# Mutating a nanobody against an archaeal RelE/StbE toxin

The target was an archaeal mRNA interferase toxin of the RelE/StbE family, from a type II toxin-antitoxin system. Its sequence, possibly a single domain of the protein: MMNWEISVTEEFSKQFKKHRKDGEFVKALDRKIERLKENPHSVGDRLSGNLHGYKSTRITGKLRLIFKIVLDKNEVQLTAIDHRKFDYDRFNFT

The starting binder, a nanobody (VHH) of 112 residues: EVQLVESGGGLVQAGGSLRLSCVASGIINVFILAAWYRQPPGNERDWVATIGPDGAGVADSVKGRFTVSRDNAKNTLYLQMNSLEPEDTATYYCWDLRRSIWGQGTLVTVSS

Folding the sequences together gives this model.
């Protein structure tokens, strides 16, 4: 059995700060990471456009986890947390 | 199987200090984003401190009194608690994002 390693970006860490007091958010994120470690390909949906190569999955409400599967490292990179279904606008405006 | 084990809790008089430890079992891995939460008796679990890639932070109620740190060579997360107050009485839990687990908790009781 091969579990996937987890890494985070500074952007993910900054966004996590906005939700760290929310116990339901942390619980939901924790459960999602467990699934990612087991099989990240079965989690969420592929993104397109300037986020090609990334996937997203819902955490709670409208909050989504943006992540990337890094095959040669057997690793899932947690890239961002975003409020909107259309993550394209967030990365294009900056 | 990976577990987080908190220790260092106990009974202390107000104004005292304690250092909590959270030791991760298994193969030594870095703590990349980890946190301390606490649950006062009869209340919800509250955020206390977080340490991650962009540094460390603590809740306003403990600022200046509590410090979070890590020693990844020992697979251990620490919470240094100074100037303890009765309101700090709670079960303290560590959480590790990378391992996707919570510890079982260590009780801290601060008497007046």
């Amino acid at each position: 059995m091969m579990n996937w390693e987890i890494s985070v970006t500074e952007e993910f860490s900054k966004q996590f700060k906005k939700h760290r007091k929310d116990g339901e958010f942390v619980k939901a994120l924790d459960r999602k990471i467990e699934r990612l470690k087991e099989n990240p390909h079965s989690v969420g949906d592929r993104l397109s456009g300037n986020l090609h190569g990334y996937k997203s999955t819902r955490i709670t409400g409208k909050l989504r986890l943006i992540f990337k599967i890094v095959l040669d490292k057997n690793e899932v990179q947690l890239t961002a947390i975003d409020h909107r279904k259309f993550d394209y606008d967030r990365f294009n405006f900056t | 199987e990976v577990q987080l084990v908190e220790s260092g809790g106990g009974l202390v008089q107000a104004g005292g200090s304690l250092r909590l430890s959270c030791v991760a079992s298994g193969i030594i891995n870095v703590f990349i984003l980890a946190a301390w939460y606490r649950q006062p008796p009869g209340n919800e679990r509250d955020w206390v401190a977080t340490i991650g890639p962009d540094g460390a932070g603590v809740a306003d109620s403990v600022k200046g009194r509590f410090t979070v740190s890590r020693d990844n060579a020992k697979n251990t997360l620490y919470l240094q608690m100074n100037s303890l107050e009765p309101e700090d009485t709670a079960t303290y839990y560590c959480w590790d994002l990378r391992r996707s687990i919570w510890g079982q908790g260590t009780l801290v009781t601060v008497s007046s």

The site combined helices with a neighbouring strand. It offered a hydrophobic patch, including target Val8, Phe12, Phe16, Val26 and Ile33, along with basic Lys17, Arg20 and Lys21 and acidic Asp30 and Glu34. The nanobody began with Leu33 in CDR1 and Trp95 and Leu97 in CDR3 on the hydrophobic patch, CDR2 near target Ser13 and Lys17, and framework Tyr37 and Trp47 against target Arg20. Numbering is sequential along each chain and follows no antibody scheme.

All structures and binding effects here came from computation, and none was measured. Each variant was made from, and compared with, the best design so far, called the baseline.

Variant 1. For p.Ser100Asn, the predicted outcome was a large loss of affinity. Ser100, in CDR3, had hydrogen bonded to the side chain and backbone of target Asp30 and rested against target Ile33. Asparagine is also polar but needs more room, which this spot may have lacked. No reliable pose emerged to test that idea, and serine stayed.

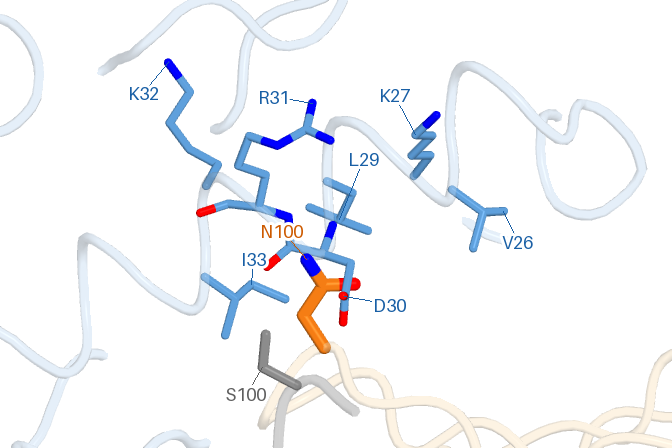
The p.Ser100Asn variant laid onto the earlier pose, with the old side chain gray, the new one orange, and target residues including Asp30 and Ile33 blue. Here and below, any dashes link polar atoms that lie close in one sampled model; some don't hold up in repeat predictions, and the text doesn't count them.

Variant 2. Relative to the baseline, p.Ser100Tyr was predicted to strongly disfavor complex formation. Tyrosine keeps a hydroxyl but carries it at the end of a large ring, probably too far out to reproduce serine's bonds to target Asp30. This complex could not be modelled with confidence either, and the mutation was dropped.

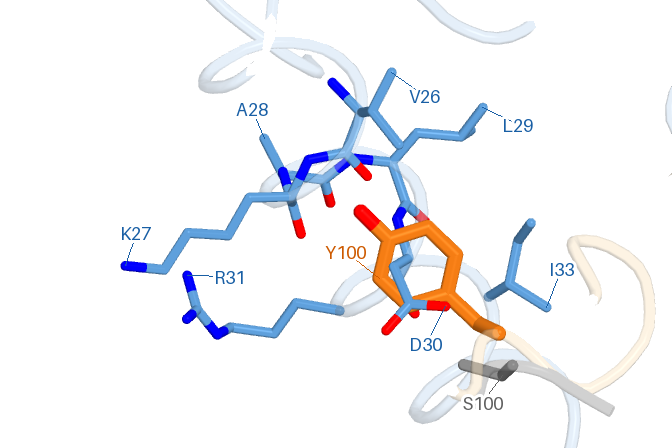
The p.Ser100Tyr variant laid onto the earlier pose, near target Leu29, Asp30 and Ile33.

Variant 3. With p.Arg98Val introduced into the binder, binding was expected to weaken greatly. Arg98, in CDR3, had lain against target Ile6. A short, branched valine may have failed to reach it or altered the loop's shape, but without a dependable pose the cause remained open. The starting design was still the baseline.

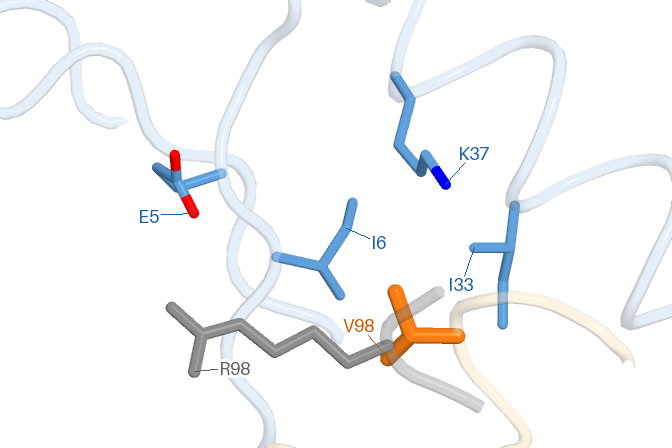
The p.Arg98Val mutation beside target Glu5, Ile6, Ile33 and Lys37.

Variant 4. Introducing p.Thr50Asp gave tighter predicted binding. Thr50, in CDR2, had only grazed target Phe16 and Arg20, whereas aspartate settled against target Lys17 and Arg20 and formed salt bridges with them. Nearby, the backbone of binder Gly55 gained a hydrogen bond to the same lysine, although binder Ser100 lost its bonds to target Asp30. Placing a negative charge beside the basic cluster probably outweighed that loss. This variant became the baseline.

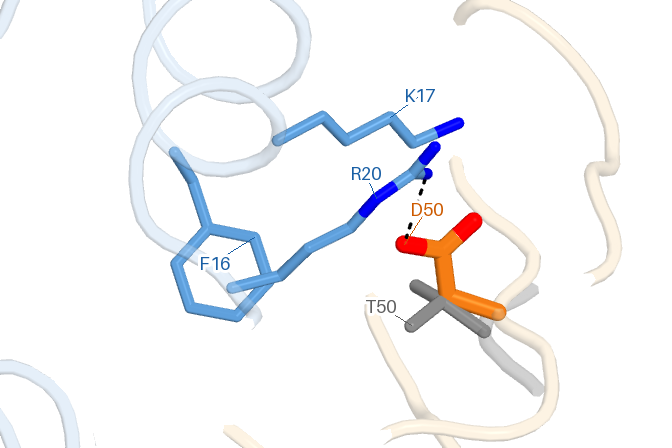
The p.Thr50Asp mutation with target Phe16, Lys17 and Arg20.

Variant 5. The computed result for p.Asp50Ser was a loss of affinity. Serine hydrogen bonded to target Arg20, but the salt bridges disappeared, as did the bond from binder Gly55 to target Lys17. With both threonine and serine faring worse than aspartate, the position appeared to need charge as well as polarity. Asp50 was kept.

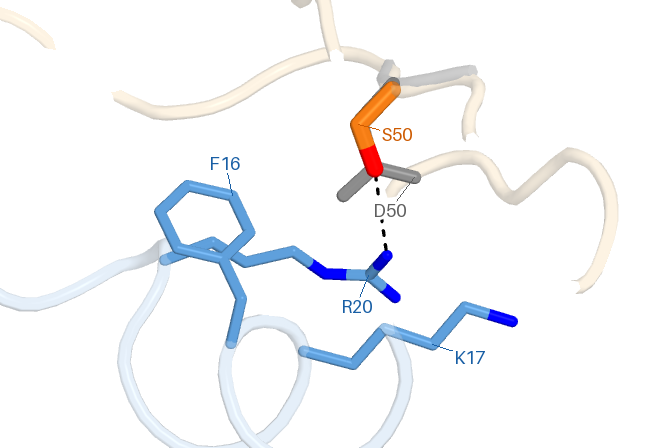
Target Phe16, Lys17 and Arg20 around p.Asp50Ser.

Variant 6. Compared with the baseline, p.Asp50Glu seemed to leave modelled complex formation about the same. The longer acid kept the salt bridge to target Arg20 and touched target Phe16, but gave up the bridge to target Lys17. This suggested that pairing with the arginine was the more valuable part of aspartate's role. The baseline did not change.

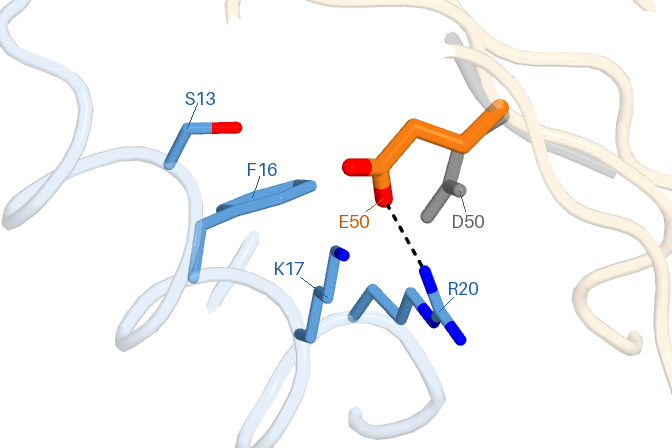
The p.Asp50Glu mutation with target Ser13, Phe16, Lys17 and Arg20.

Variant 7. When p.Ser100Val was introduced, predicted binding weakened. In this baseline, Ser100 hydrogen bonded to target Glu34 and Lys37. Valine stayed against target Asp30 and Ile33 but had no hydroxyl to make those bonds, and the backbone of binder Arg99 also let go of target Lys37. Nonpolar contact apparently could not replace the polar links, so serine remained.

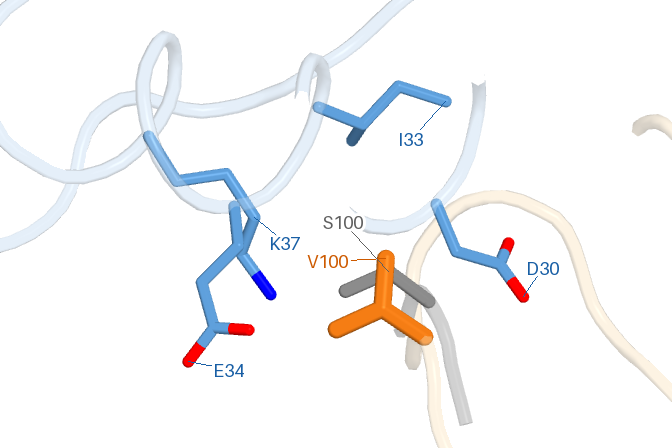
The p.Ser100Val mutation among target Asp30, Ile33, Glu34 and Lys37.

Variant 8. With p.Ala56Ile, what the prediction showed was steady binding. Ala56, in CDR2, only brushed target Lys17, and the larger isoleucine did no more. At this edge of the interface, extra hydrophobic bulk seemed to find little to cover. The mutation was not carried forward.

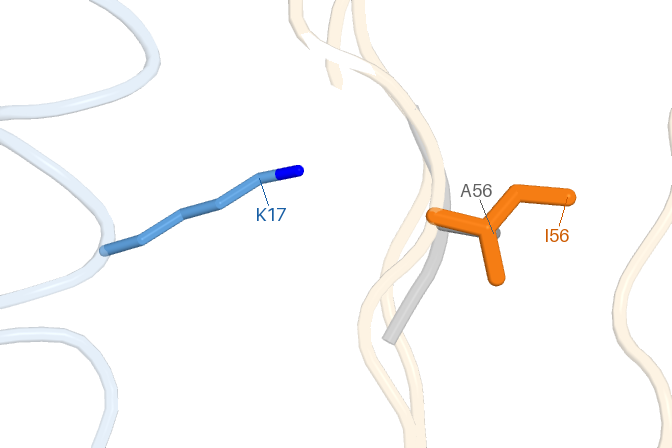
The p.Ala56Ile mutation beside target Lys17.

Variant 9. For p.Leu97Thr, the predicted outcome was lower affinity. Leu97, in CDR3, had nestled among target Phe12, Ile33 and Leu78, while threonine scarcely reached Phe12 and Ile33. The shorter, more polar side chain probably left this hydrophobic hollow underfilled. Leucine was retained.

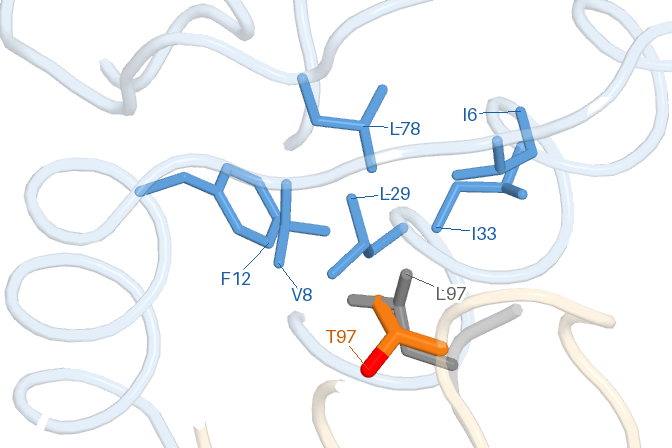
The p.Leu97Thr mutation with target residues including Phe12, Ile33 and Leu78.

Variant 10. Against the baseline, p.Ser100Arg was computed to disfavor the complex heavily. Arginine formed a salt bridge with target Asp30, but serine's hydrogen bonds to target Glu34 and Lys37 were lost, and binder Trp95 lost its hold on that aspartate. The long side chain seemed to gain its charge pair at a neighbour's expense, and it was set aside.

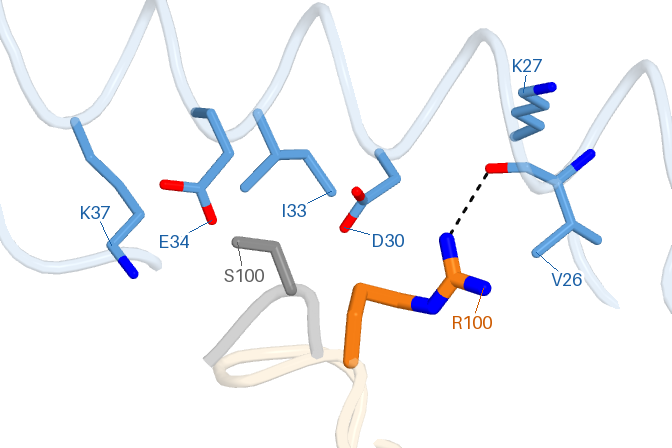
The p.Ser100Arg mutation near target Asp30, Ile33, Glu34 and Lys37.

Variant 11. With p.Pro53Glu in the binder, binding was expected to stay about the same. Pro53, in CDR2, had touched target Val8, Glu10 and Ser13, whereas glutamate found no lasting partner. Binder Asp50 also lost its salt bridge to target Lys17. The contacts did not explain why these losses cost so little, though that bridge again looked dispensable. Proline stayed.

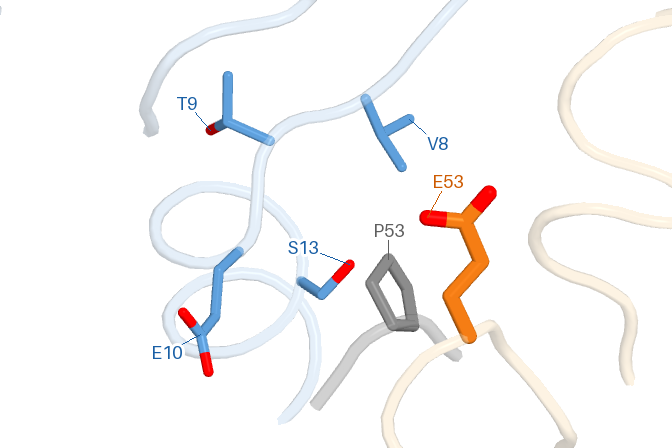
Target Val8, Thr9, Glu10 and Ser13 around p.Pro53Glu.

Variant 12. Introducing p.Leu97His led to much looser predicted binding. Histidine traded leucine's contacts with target Phe12, Ile33 and Leu78 for target Ile6 and Val8, including a hydrogen bond to the Ile6 backbone. Binder Trp95 also lost its packing against target Val26 and Asp30. The new bond was apparently poor compensation for leaving the hydrophobic hollow, and the baseline stood.

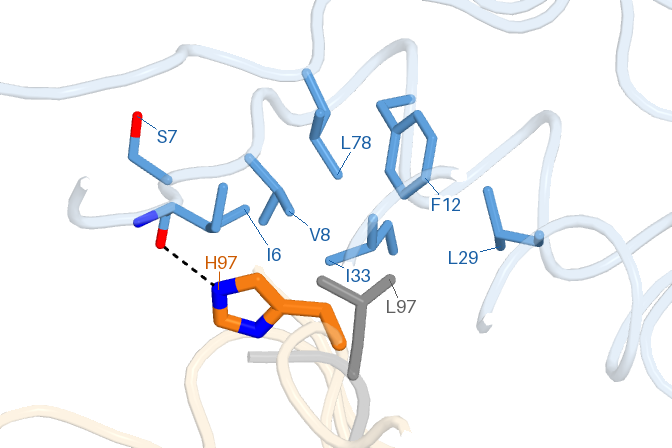
The p.Leu97His mutation with target Ile6, Val8, Phe12, Ile33 and Leu78.

Variant 13. The computed outcome for p.Trp95Pro was a steep loss of affinity. Trp95, in CDR3, had spread across target Phe16, Val26 and Asp30 and hydrogen bonded to the aspartate. Proline has neither the broad ring nor the hydrogen bond donor, and it constrains the backbone. Any of these could have mattered, as no trustworthy pose was obtained. Tryptophan was kept.

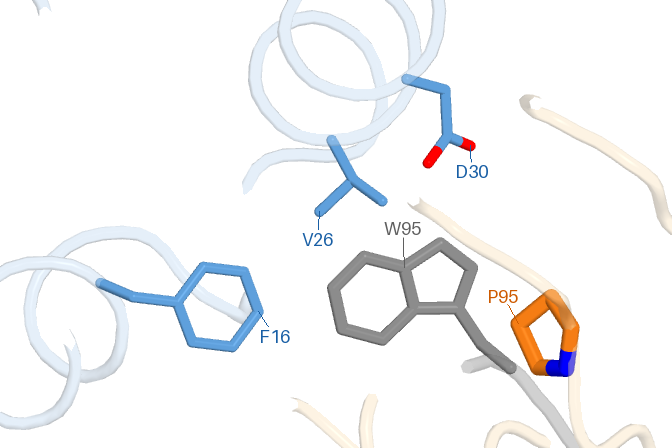
The p.Trp95Pro variant laid onto the earlier pose, beside target Phe16, Val26 and Asp30.

Variant 14. Relative to the baseline, p.Ile32Glu was predicted to favor complex formation. Ile32, in CDR1, had leaned on target Ser7 and Val8. Glutamate kept contact with Val8 and added a hydrogen bond to its backbone, plausibly satisfying an exposed polar group on the strand. Meanwhile, binder Ser100 switched its bonds from target Glu34 and Lys37 back to Asp30, and binder Leu97 took over contact with target Phe16 from binder Leu33, so the benefit may not have been purely local. This became the baseline, carrying Glu32 and Asp50.

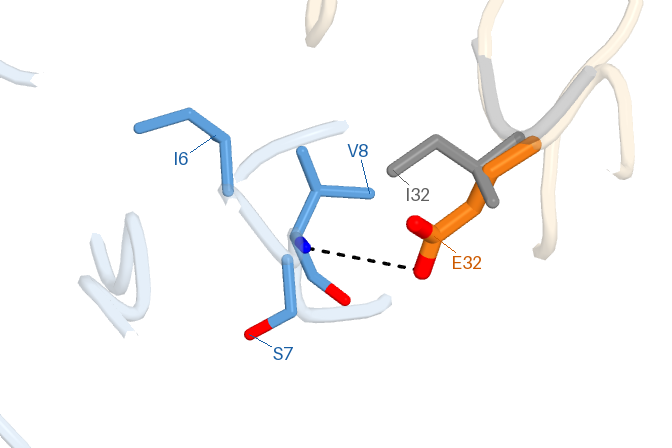
The p.Ile32Glu mutation alongside target Ile6, Ser7 and Val8.

Variant 15. Once p.Val30Ala was introduced, modelled binding improved. Neither valine nor alanine at this CDR1 position made a persistent contact with the target. Elsewhere, binder Leu33 gained contact with target Val8, and binder Arg98 with target Ser7 and Val8. The smaller residue may have let the loops settle closer to the strand, though no direct contact explained the gain. Ala30 joined the baseline.

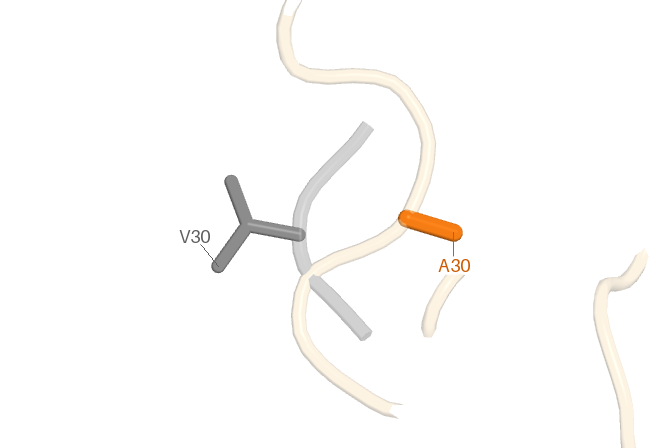
The p.Val30Ala mutation, with no target residue close enough to be drawn.

Variant 16. With p.Arg98Glu, predicted binding held roughly steady. Glutamate lost arginine's hydrogen bond to the target Ile6 backbone and its contact with target Ser7, but still lay along Ile6 and Val8. Since charge reversal was tolerated, while valine had fared badly in the starting design, a long, flexible side chain seemed more important than its charge. Arg98 remained.

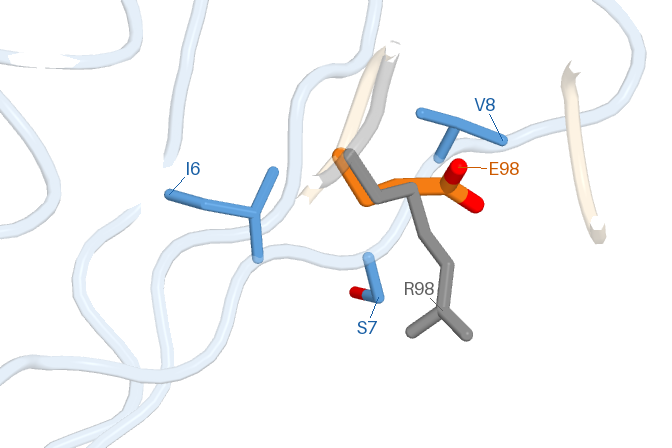
Target Ile6, Ser7 and Val8 beside p.Arg98Glu.

Variant 17. For p.Ser100Tyr, now tried on the updated baseline, the predicted outcome was again a large loss of affinity. Tyrosine reached target Ile6, Leu29, Asp30 and Ile33, and kept serine's bond to the Asp30 backbone but not to its side chain. Across the interface, binder Asp50 lost packing against target Lys17, and binder Pro53 and Asp54 lost interactions with target Ser13. Making room for the ring probably shifted the whole nanobody, and serine was retained.

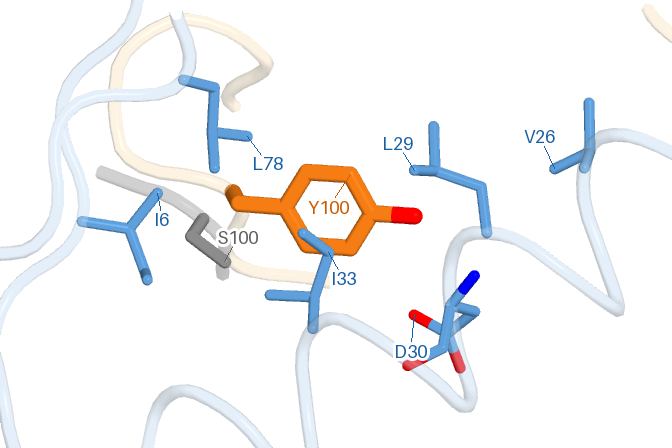
The p.Ser100Tyr mutation with the old binder laid onto the new pose, near target Ile6, Leu29, Asp30 and Ile33.

Variant 18. Compared with the baseline, p.Leu97Asn was expected to sharply disfavor complex formation. Leucine had pressed against target Phe12, Phe16 and Ile33, whereas asparagine only skimmed the hydrophobic patch. New salt bridges from binder Arg98 and Arg99 to target Glu5 did not make up the difference. Asparagine resembles leucine in shape, so its polarity was the likely problem, and the mutation was dropped.

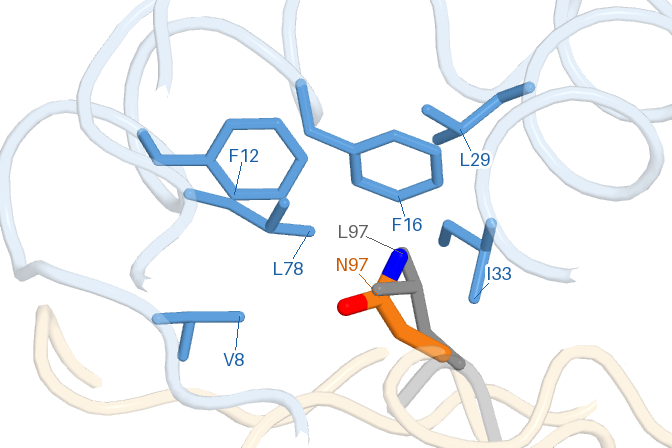
The p.Leu97Asn mutation with target residues including Phe12, Phe16, Ile33 and Leu78.

The best design overall was variant 15, which combined p.Val30Ala, p.Ile32Glu and p.Thr50Asp. It was predicted to bind far better than the starting nanobody, and its interface was modelled with confidence.

Its sequence: EVQLVESGGGLVQAGGSLRLSCVASGIINAFELAAWYRQPPGNERDWVADIGPDGAGVADSVKGRFTVSRDNAKNTLYLQMNSLEPEDTATYYCWDLRRSIWGQGTLVTVSS

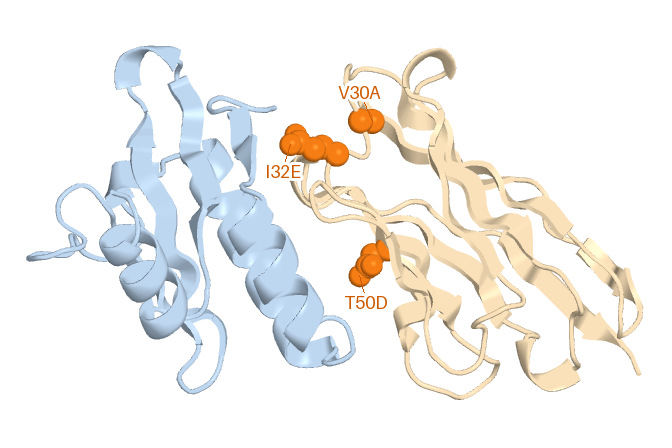
The whole final complex, with the target pale blue, the binder pale orange, and the side chains changed by p.Val30Ala, p.Ile32Glu and p.Thr50Asp as orange spheres.

Against this target, the predictions favored a hydrophobic centre, with binder Trp95 and Leu97 covering target Phe12, Phe16, Val26 and Ile33. Around it they favored an acid at binder position 50 to pair with target Arg20, a small hydroxyl-bearing serine at 100 beside target Asp30, and a long side chain at 98 along the target strand. In CDR1, they preferred glutamate at 32 and alanine at 30, although neither was among the final design's main contacts. Binder Leu33, Tyr37, Trp47, Asp54, Gly55, Arg99 and Trp102 also supported the interface but were never varied, while positions 53 and 56 each tolerated the substitution tried.

The predictions argued against polar residues at binder position 97, anything larger than serine at 100, proline at 95, valine at 98 and removing the charge at 50. They also gave little reason to add a hydrogen bond or salt bridge if doing so disturbed the packing of Trp95 or Leu97.